# Antibody mutations against a LysM domain

The binder, an antibody Fv, covers a surface of short helices and loops on a LysM peptidoglycan-binding domain-containing protein from the Terrabacteria group. This surface mixes hydrophobic side chains, exposed backbone and charged groups.

Target sequence: MSVKFPSQTIPHKITPGDTLYSLAKHHNTTVGAIFSANPGIDPNFLQVGQNIYIPVFKPVAIAKSP

Starting design: VH: QVQLVQSGAELKKPGSSVKVSCKASGYTFTNYWINWVKQAPGQGLEWIGRILPYNDKTHYNQDFKDKATLTVDKSTNTAYMELSSLRSEDTAVYYCARQPIDVIKDWGQGTLVTVSS VL: DIQMTQSPSTLSASVGDRVTITCKASENIFRILSWYQQKPGKAPKLLIYGASYLQTGVPSRFSGSGSGTDFTLTISSLQPDDFATYYCGQSYKDTSTFGQGTKVEVK

The predicted pose of the binder on its target:
Amino acid sequence: MSVKFPSQTIPHKITPGDTLYSLAKHHNTTVGAIFSANPGIDPNFLQVGQNIYIPVFKPVAIAKSP
Amino acid sequence: QVQLVQSGAELKKPGSSVKVSCKASGYTFTNYWINWVKQAPGQGLEWIGRILPYNDKTHYNQDFKDKATLTVDKSTNTAYMELSSLRSEDTAVYYCARQPIDVIKDWGQGTLVTVSS
Amino acid sequence: DIQMTQSPSTLSASVGDRVTITCKASENIFRILSWYQQKPGKAPKLLIYGASYLQTGVPSRFSGSGSGTDFTLTISSLQPDDFATYYCGQSYKDTSTFGQGTKVEVK
Repeated sequence: MSVKFPSQTIPHKITPGDTLYSLAKHHNTTVGAIFSANPGIDPNFLQVGQNIYIPVFKPVAIAKSP
Repeated sequence: QVQLVQSGAELKKPGSSVKVSCKASGYTFTNYWINWVKQAPGQGLEWIGRILPYNDKTHYNQDFKDKATLTVDKSTNTAYMELSSLRSEDTAVYYCARQPIDVIKDWGQGTLVTVSS
Repeated sequence: DIQMTQSPSTLSASVGDRVTITCKASENIFRILSWYQQKPGKAPKLLIYGASYLQTGVPSRFSGSGSGTDFTLTISSLQPDDFATYYCGQSYKDTSTFGQGTKVEVK
């Protein structure tokens, strides 16, 4: 079954307690993918309220059940 | 400027408890994890756990979950670590440290807790 | 827990030497690795974060490299102020761990 549209990124505003690991887990992605979606990001300069891009897999709306 | 100021040295007897404080300034206290780290005399750094003041969420090193209790007082921007049932091996310097996102970065000056008969 | 294995435990060096300290993680931590300097009676001081980023105010003779599981701290030309103990530390998951430390002492 092929995907009809590409994976997307969504903006995420950092909230208290976020870490790259917790964000990856919550969005069912990986820390590596987050690094790739945010070139040049320095995770140690991130602050609450700052936006980062989270890559997510958005499956194509499947053909309706038979 | 971020600053973490810890309470003073403690001399305790075995079996007692101690509560170490860590007063934070220079940033929004509720936004970031406060970590606690043990350093026994002549030894390395051992992570105890962390607390998020926003919602009191905690994570503990399993070796410390029955020894240490982490709390915060948001009204005074102060984090606390209580050590229970003190023994001689609890003698150490204890640090608090602020964790912005993925880095333990800003450290308190340390609090010496000495446990002796 | 993610184990951090640091080597060597002790290193004797002279002013001007190139010093290299290594740290190995028991699993992939990407670049979420920090290096700390500690002098007797003082709190640890952050030197390097994100494996290779220099903390503000740290001299440029300090550098870090690596990703995944293998990381290196380098002091390009050791100065008298650099005799200290160095730790690597990781905060990748919900817990943190430190290497056992490397004492850099006068030869």

All structures and effects on binding described here come from computer prediction, not from experiments. Numbering is sequential along each chain. Binder residues are marked VH or VL, and unmarked residues belong to the target. Each trial is compared with the current lead, initially the starting design.

## Trial 1: VL R31Y + Y53I

VL Arg31 in CDR-L1 rests against Phe35, and VL Tyr53 in CDR-L2 against Asp42. What happens with tyrosine and isoleucine in their places?

Prediction: The pair is computed to be unfavorable. VL Tyr31 only grazes Phe35 and VL Ile53 loses steady contact, so either could be responsible.

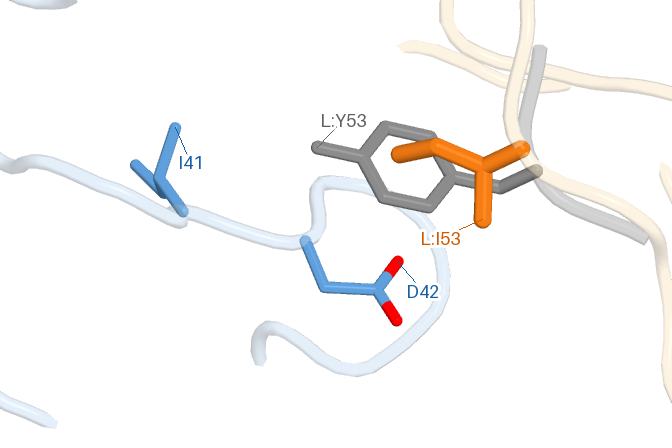
VL Y53I near Ile41 and Asp42, with the old side chain gray, the new one orange and target residues blue. Here and below, any dashes link polar atoms that lie close in one sampled model; the text counts only contacts that most of the models share.

## Trial 2: VH R50S + L52M

In CDR-H2, VH Arg50 brushes Thr19 and VH Leu52 covers Pro16 and Gly17. How do serine and methionine compare?

Prediction: Predicted binding is reduced. VH Met52 keeps both neighbors, while VH Ser50 has no lasting contact. These small differences do not clearly explain the decline.

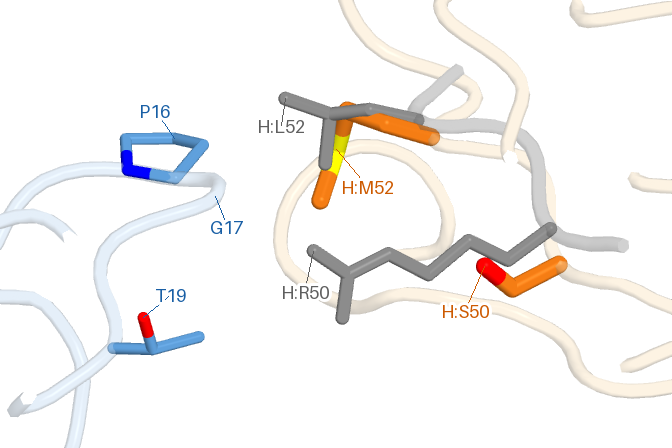
VH R50S + L52M near Pro16, Gly17 and Thr19.

## Trial 3: VL Y53K

VL Tyr53 lies against the acidic Asp42. What does a positively charged lysine do here?

Prediction: Predicted binding is essentially unchanged. VL Lys53 only skims Asp42, so opposite charges nearby do not guarantee a salt bridge.

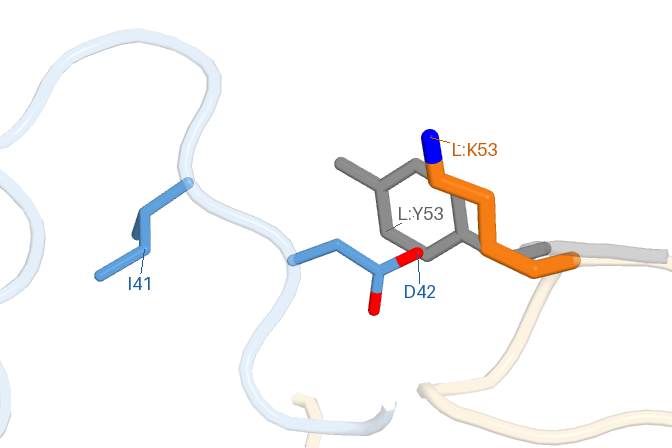
VL Y53K near Ile41 and Asp42.

## Trial 4: VH N31D

VH Asn31 in CDR-H1 touches Val48 and forms a backbone-to-backbone hydrogen bond with Gly17. What if it becomes aspartate?

Prediction: The change is computed to be neutral. Both interactions persist, probably because the shape is similar and the bond needs no side chain.

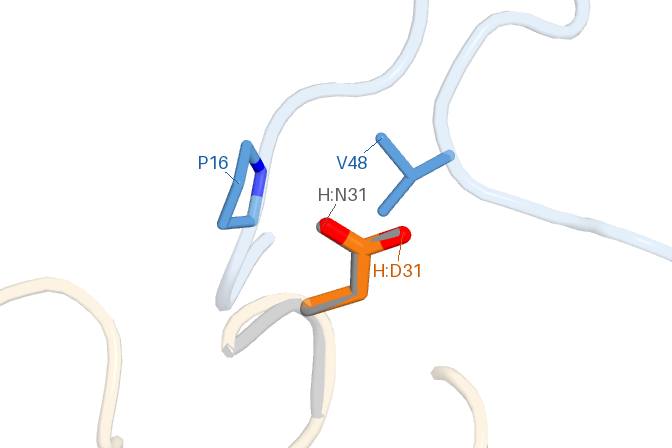
VH N31D near Pro16 and Val48.

## Trial 5: VH R50N + VL Y49K

VH Arg50 grazes Thr19, while framework residue VL Tyr49 hydrogen-bonds to Asp42 and touches Asn44. How do asparagine and lysine fare?

Prediction: Predicted binding stays about level. VH Asn50 makes no steady contact. VL Lys49 hydrogen-bonds to Asn44 and the Pro43 backbone, perhaps offsetting the lost Asp42 bond.

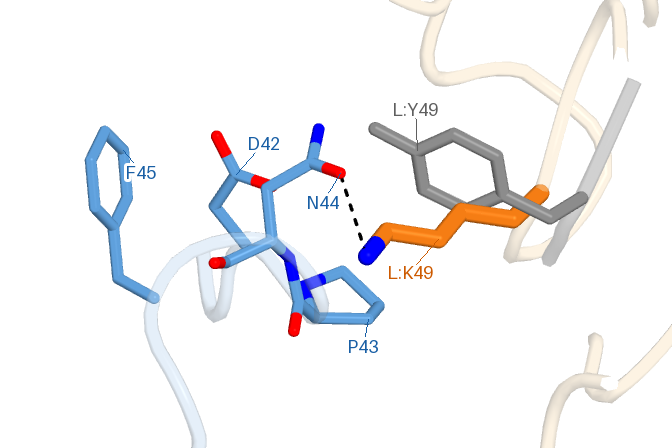
VL Y49K near Asp42, Pro43, Asn44 and Phe45.

## Trial 6: VH Y32L + V103P

VH Tyr32 in CDR-H1 leans on Val48 and hydrogen-bonds to its backbone, while VH Val103 in CDR-H3 brushes Asn44. What follows from leucine and proline?

Prediction: This is expected to be a much weaker binder. VH Pro103 meets Asn44, but VH Leu32 loses Val48, and VH Asp102 loses its Thr19 contact and its bond to the Leu20 backbone. Proline may distort the loop, compounding the loss of tyrosine.

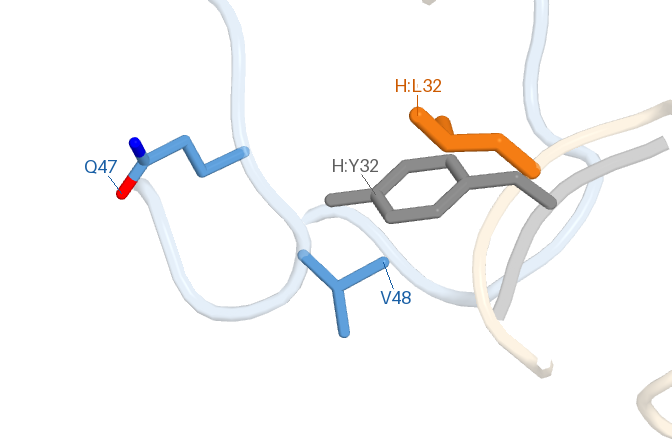
VH Y32L near Gln47 and Val48.

## Trial 7: VL F30Y

VL Phe30 in CDR-L1 sits against Val31 and Gly32 on a target helix. What is the effect of adding a hydroxyl?

Prediction: Predicted binding is improved, and this becomes the current lead. VL Tyr30 has the same partners, so the contacts leave the gain unexplained.

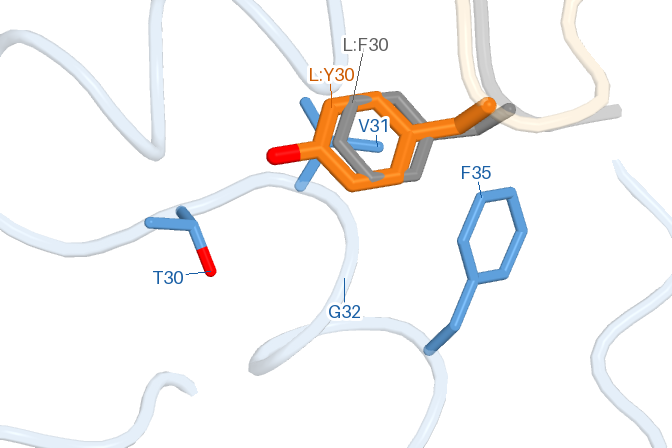
VL F30Y near Thr30, Val31, Gly32 and Phe35.

## Trial 8: VH I101M + V103T

In CDR-H3, VH Ile101 contacts Ile14, Asp18, Thr19 and Leu46, while VH Val103 grazes Pro43. How do methionine and threonine perform?

Prediction: The pair is computed to be favorable and joins the current lead. VH Met101 keeps those contacts and adds Leu20, while VH Thr103 has no steady partner. Flexible methionine may fill this largely hydrophobic patch better, though neither mutation is tried alone.

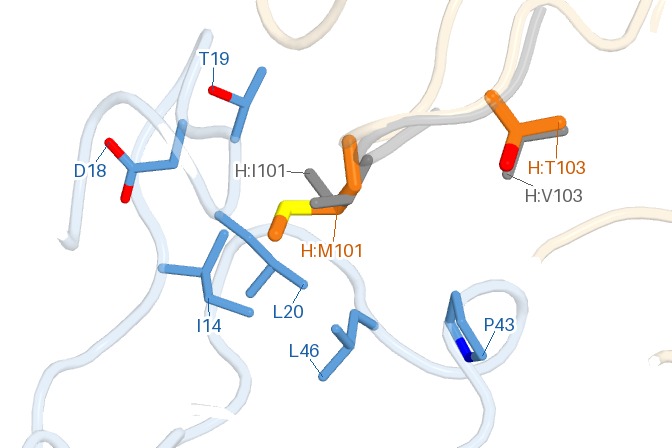
VH I101M + V103T near Ile14, Asp18, Thr19, Leu20, Pro43 and Leu46.

## Trial 9: VH P100T

VH Pro100 in CDR-H3 has no lasting target contact. What does the less rigid threonine change?

Prediction: Predicted binding is about the same. VH Thr100 also stays off the target. VH Met101 gains Leu23 while VH Lys105 loses a hydrogen bond to Asn44, and these shifts may cancel.

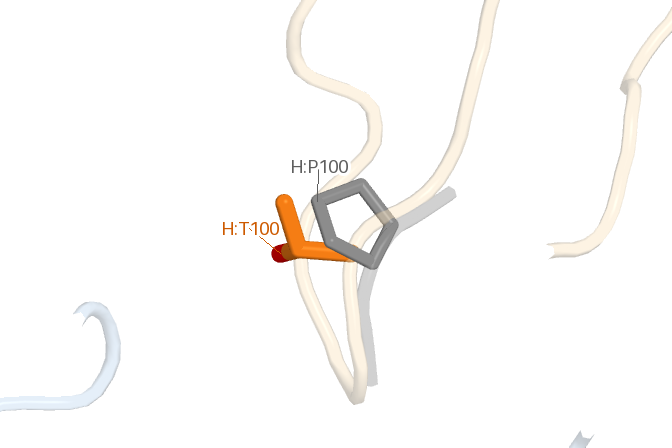
VH P100T, with no target residue close enough to draw.

## Trial 10: VL Y92M + D94L

In CDR-L3, VL Tyr92 contacts Tyr21 and Val31, and VL Asp94 lightly touches Tyr21 and Lys25. What about methionine and leucine?

Prediction: A weaker binder is expected. Both new residues merely brush Tyr21, and contacts around Pro43 and Asn44 shift. Losing the ring, or the negative charge near Lys25, could account for it.

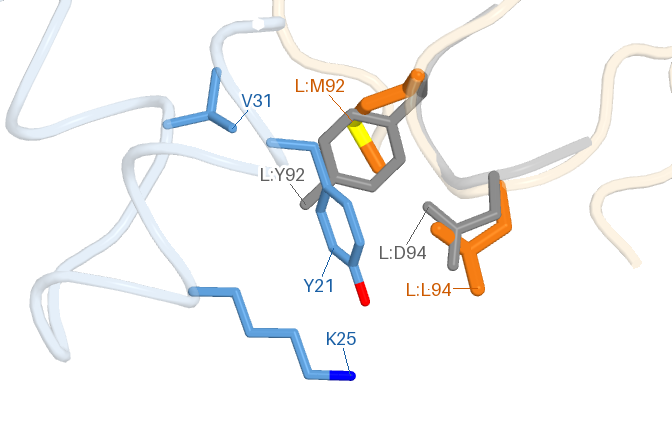
VL Y92M + D94L near Tyr21, Lys25 and Val31.

## Trial 11: VL Y53R

In the current lead, VL Tyr53 touches Asp42 and Pro43 and hydrogen-bonds to the Ile41 backbone. How does arginine compare?

Prediction: Predicted binding is effectively unchanged. VL Arg53 forms a salt bridge with Asp42 and bonds to the Gly40 and Ile41 backbone. Lost contacts with Pro43, and the lost bond from VH Lys105 to Asn44, may offset these gains.

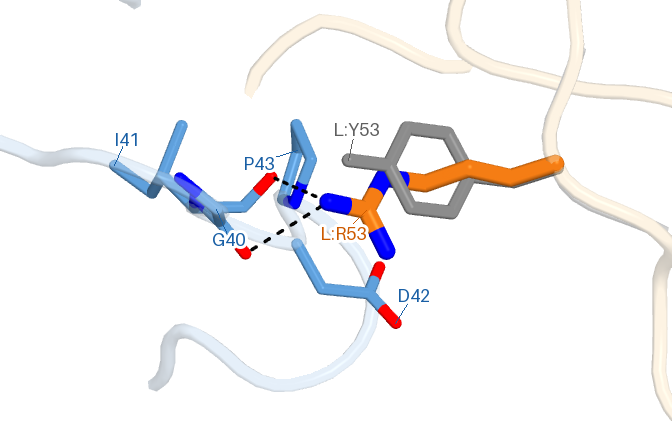
VL Y53R near Gly40, Ile41, Asp42 and Pro43.

## Trial 12: VH D102Y + VL Y92L

VH Asp102 in CDR-H3 nestles against Thr19 and Leu20, bonding to the Leu20 backbone, while VL Tyr92 contacts Tyr21 and Val31. What do tyrosine and leucine bring?

Prediction: The pair is computed to be strongly unfavorable. VH Tyr102 keeps those interactions and adds Pro43, but VL Leu92 hardly reaches its partners. VH contacts with Ile14, Asn44 and Val48 also disappear, suggesting a wider disturbance of the fit.

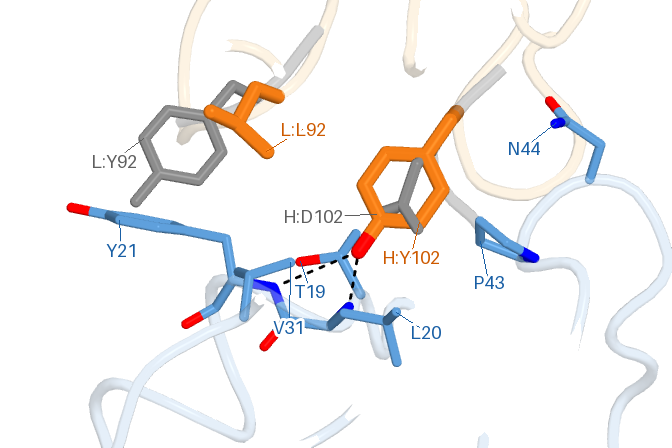
VH D102Y + VL Y92L near Thr19, Leu20, Tyr21, Val31, Pro43 and Asn44.

## Trial 13: VH Y32F

VH Tyr32 touches Val48 and hydrogen-bonds to its backbone. What happens when only the hydroxyl is removed?

Prediction: Predicted binding is reduced. VH Phe32 has no steady contact, and interactions around Asp42 to Asn44 shift. The hydroxyl probably holds the ring against Val48, consistent with leucine also losing contact here.

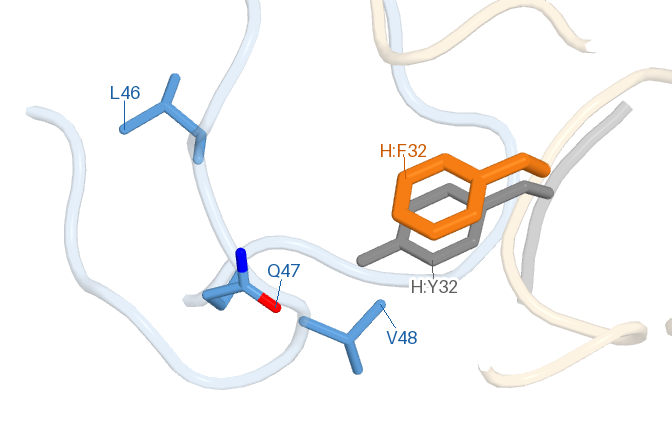
VH Y32F near Leu46, Gln47 and Val48.

## Trial 14: VL Y53F + D94E

VL Tyr53 bonds to the Ile41 backbone and touches Asp42 and Pro43, while VL Asp94 grazes Tyr21 and Lys25. How do phenylalanine and glutamate fare?

Prediction: A stronger binder is expected, and both mutations enter the current lead. VL Phe53 gives up the hydrogen bond but keeps Asp42 and Pro43. VL Glu94 settles against Tyr21 and forms a salt bridge with Lys25. Its longer reach plausibly helps, though its share is not isolated.

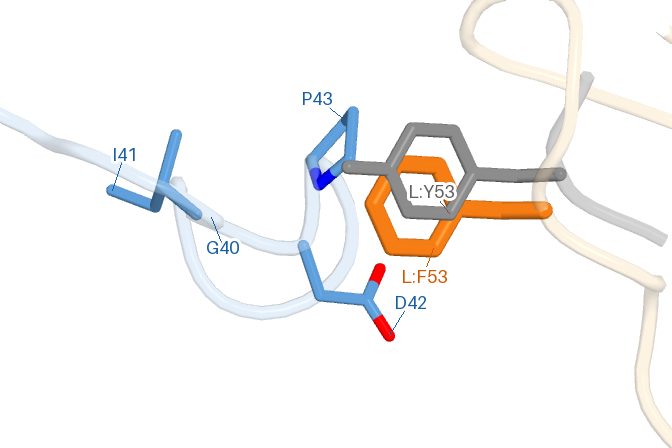
VL Y53F near Gly40, Ile41, Asp42 and Pro43.

## Trial 15: VH L52Y + VL Y30T

VH Leu52 covers Pro16 and Gly17, and VL Tyr30 now spans Val31, Gly32 and Phe35. What results from enlarging the first and shrinking the second?

Prediction: Predicted binding is sharply reduced. The antibody cannot be placed reliably on the target, so there are no contacts to explain the loss.

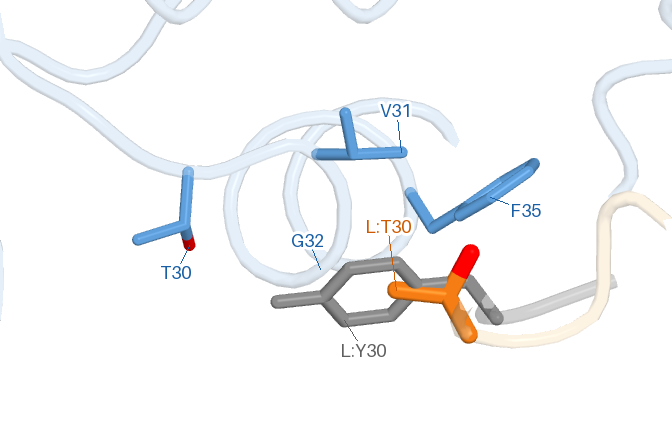
VL Y30T near Thr30, Val31, Gly32 and Phe35.

## Trial 16: VL I32A

VL Ile32 in CDR-L1 contacts Leu20 and Phe35. What does trimming it to alanine do?

Prediction: The mutation is computed to be unfavorable. VL Ala32 reaches neither, and VH Asp102 loses its packing against Thr19 and Leu20. Isoleucine's bulk likely fills a hydrophobic gap and supports CDR-H3.

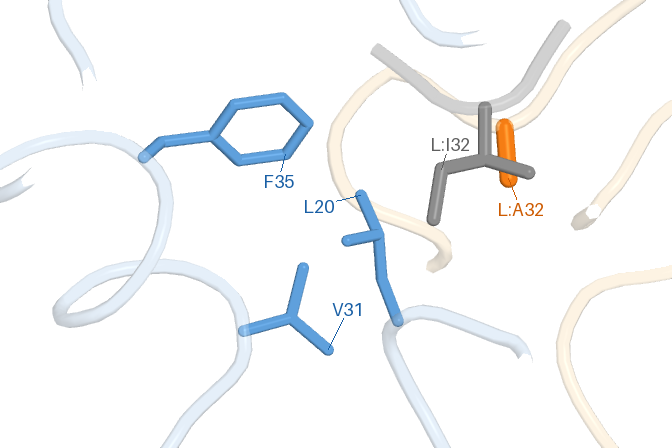
VL I32A near Leu20, Val31 and Phe35.

## Trial 17: VH L52A + VL F53L

VH Leu52 rests on Pro16 and Gly17, and VL Phe53 on Asp42 and Pro43. How do alanine and leucine compare?

Prediction: A far weaker binder is expected. VH Ala52 loses contact, VL Leu53 only skims Asp42, and other contacts with Leu20, Pro43 and Asn44 vanish. Shrinking both side chains may loosen the whole interface.

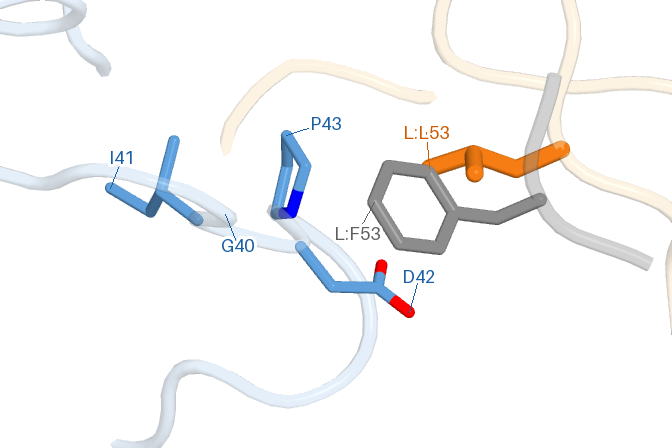
VL F53L near Gly40, Ile41, Asp42 and Pro43.

## Trial 18: VL Y30T + K93R

VL Tyr30 spans Val31, Gly32 and Phe35, while VL Lys93 in CDR-L3 lies against Tyr21. What happens with threonine and arginine?

Prediction: Predicted binding is reduced. VL Arg93 keeps Tyr21 and VL Gln55 gains a bond to Asn44, but VL Thr30 loses Gly32 and VL Tyr92 loses Tyr21. Threonine may cover the helix too sparsely. The decline is milder than in trial 15, hinting that VH L52Y contributes there.

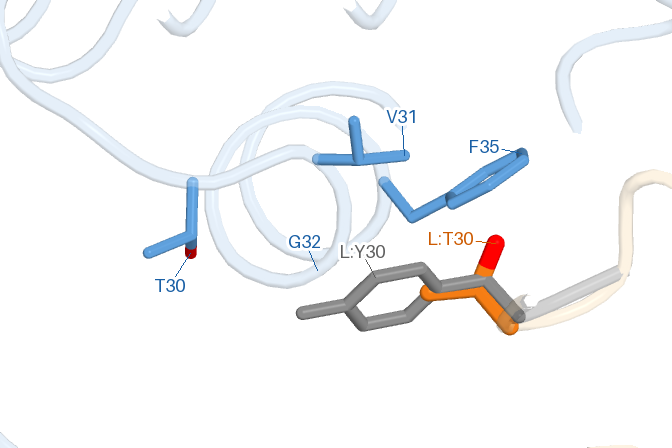
VL Y30T near Thr30, Val31, Gly32 and Phe35.

## The final design

The best design comes from trial 14 and carries VH I101M + V103T and VL F30Y + Y53F + D94E. Its interface is modelled with confidence, and it is expected to be a much stronger binder than the starting design.

Final design: VH: QVQLVQSGAELKKPGSSVKVSCKASGYTFTNYWINWVKQAPGQGLEWIGRILPYNDKTHYNQDFKDKATLTVDKSTNTAYMELSSLRSEDTAVYYCARQPMDTIKDWGQGTLVTVSS VL: DIQMTQSPSTLSASVGDRVTITCKASENIYRILSWYQQKPGKAPKLLIYGASFLQTGVPSRFSGSGSGTDFTLTISSLQPDDFATYYCGQSYKETSTFGQGTKVEVK

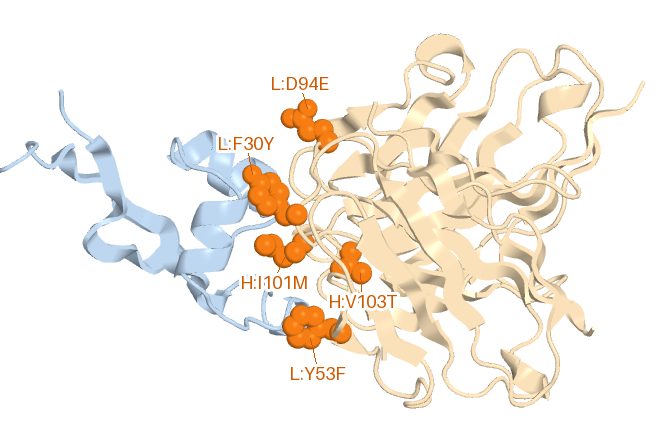
The final complex, with the target pale blue, the binder pale orange and the side chains that differ from the start as orange spheres.

## What this target wants from a binder

The predictions favor hydrophobic bulk around Leu20, supplied by VL Ile32 and VH Met101, with VH Leu52 covering Pro16 and Gly17. They favor tyrosine at VL 30 over Val31, Gly32 and Phe35, and at VL 92 against Tyr21 and Val31.

Exposed target backbone takes hydrogen bonds at Val48 from VH Tyr32, at Gly17 from VH Asn31 and Trp33, and at Leu20 from VH Asp102. Lys25 pairs with VL Glu94. Beside Asp42, the best design has phenylalanine at VL 53, and positive charge there brings no predicted gain.

The clearest changes to avoid are removing the VH Tyr32 hydroxyl and shortening VL Ile32. With less certainty, because they come from paired mutations, the predictions also disfavor replacing the VL 30, 53 or 92 rings with aliphatic or small side chains, resizing VH Leu52, and placing tyrosine at VH 102 or proline at VH 103.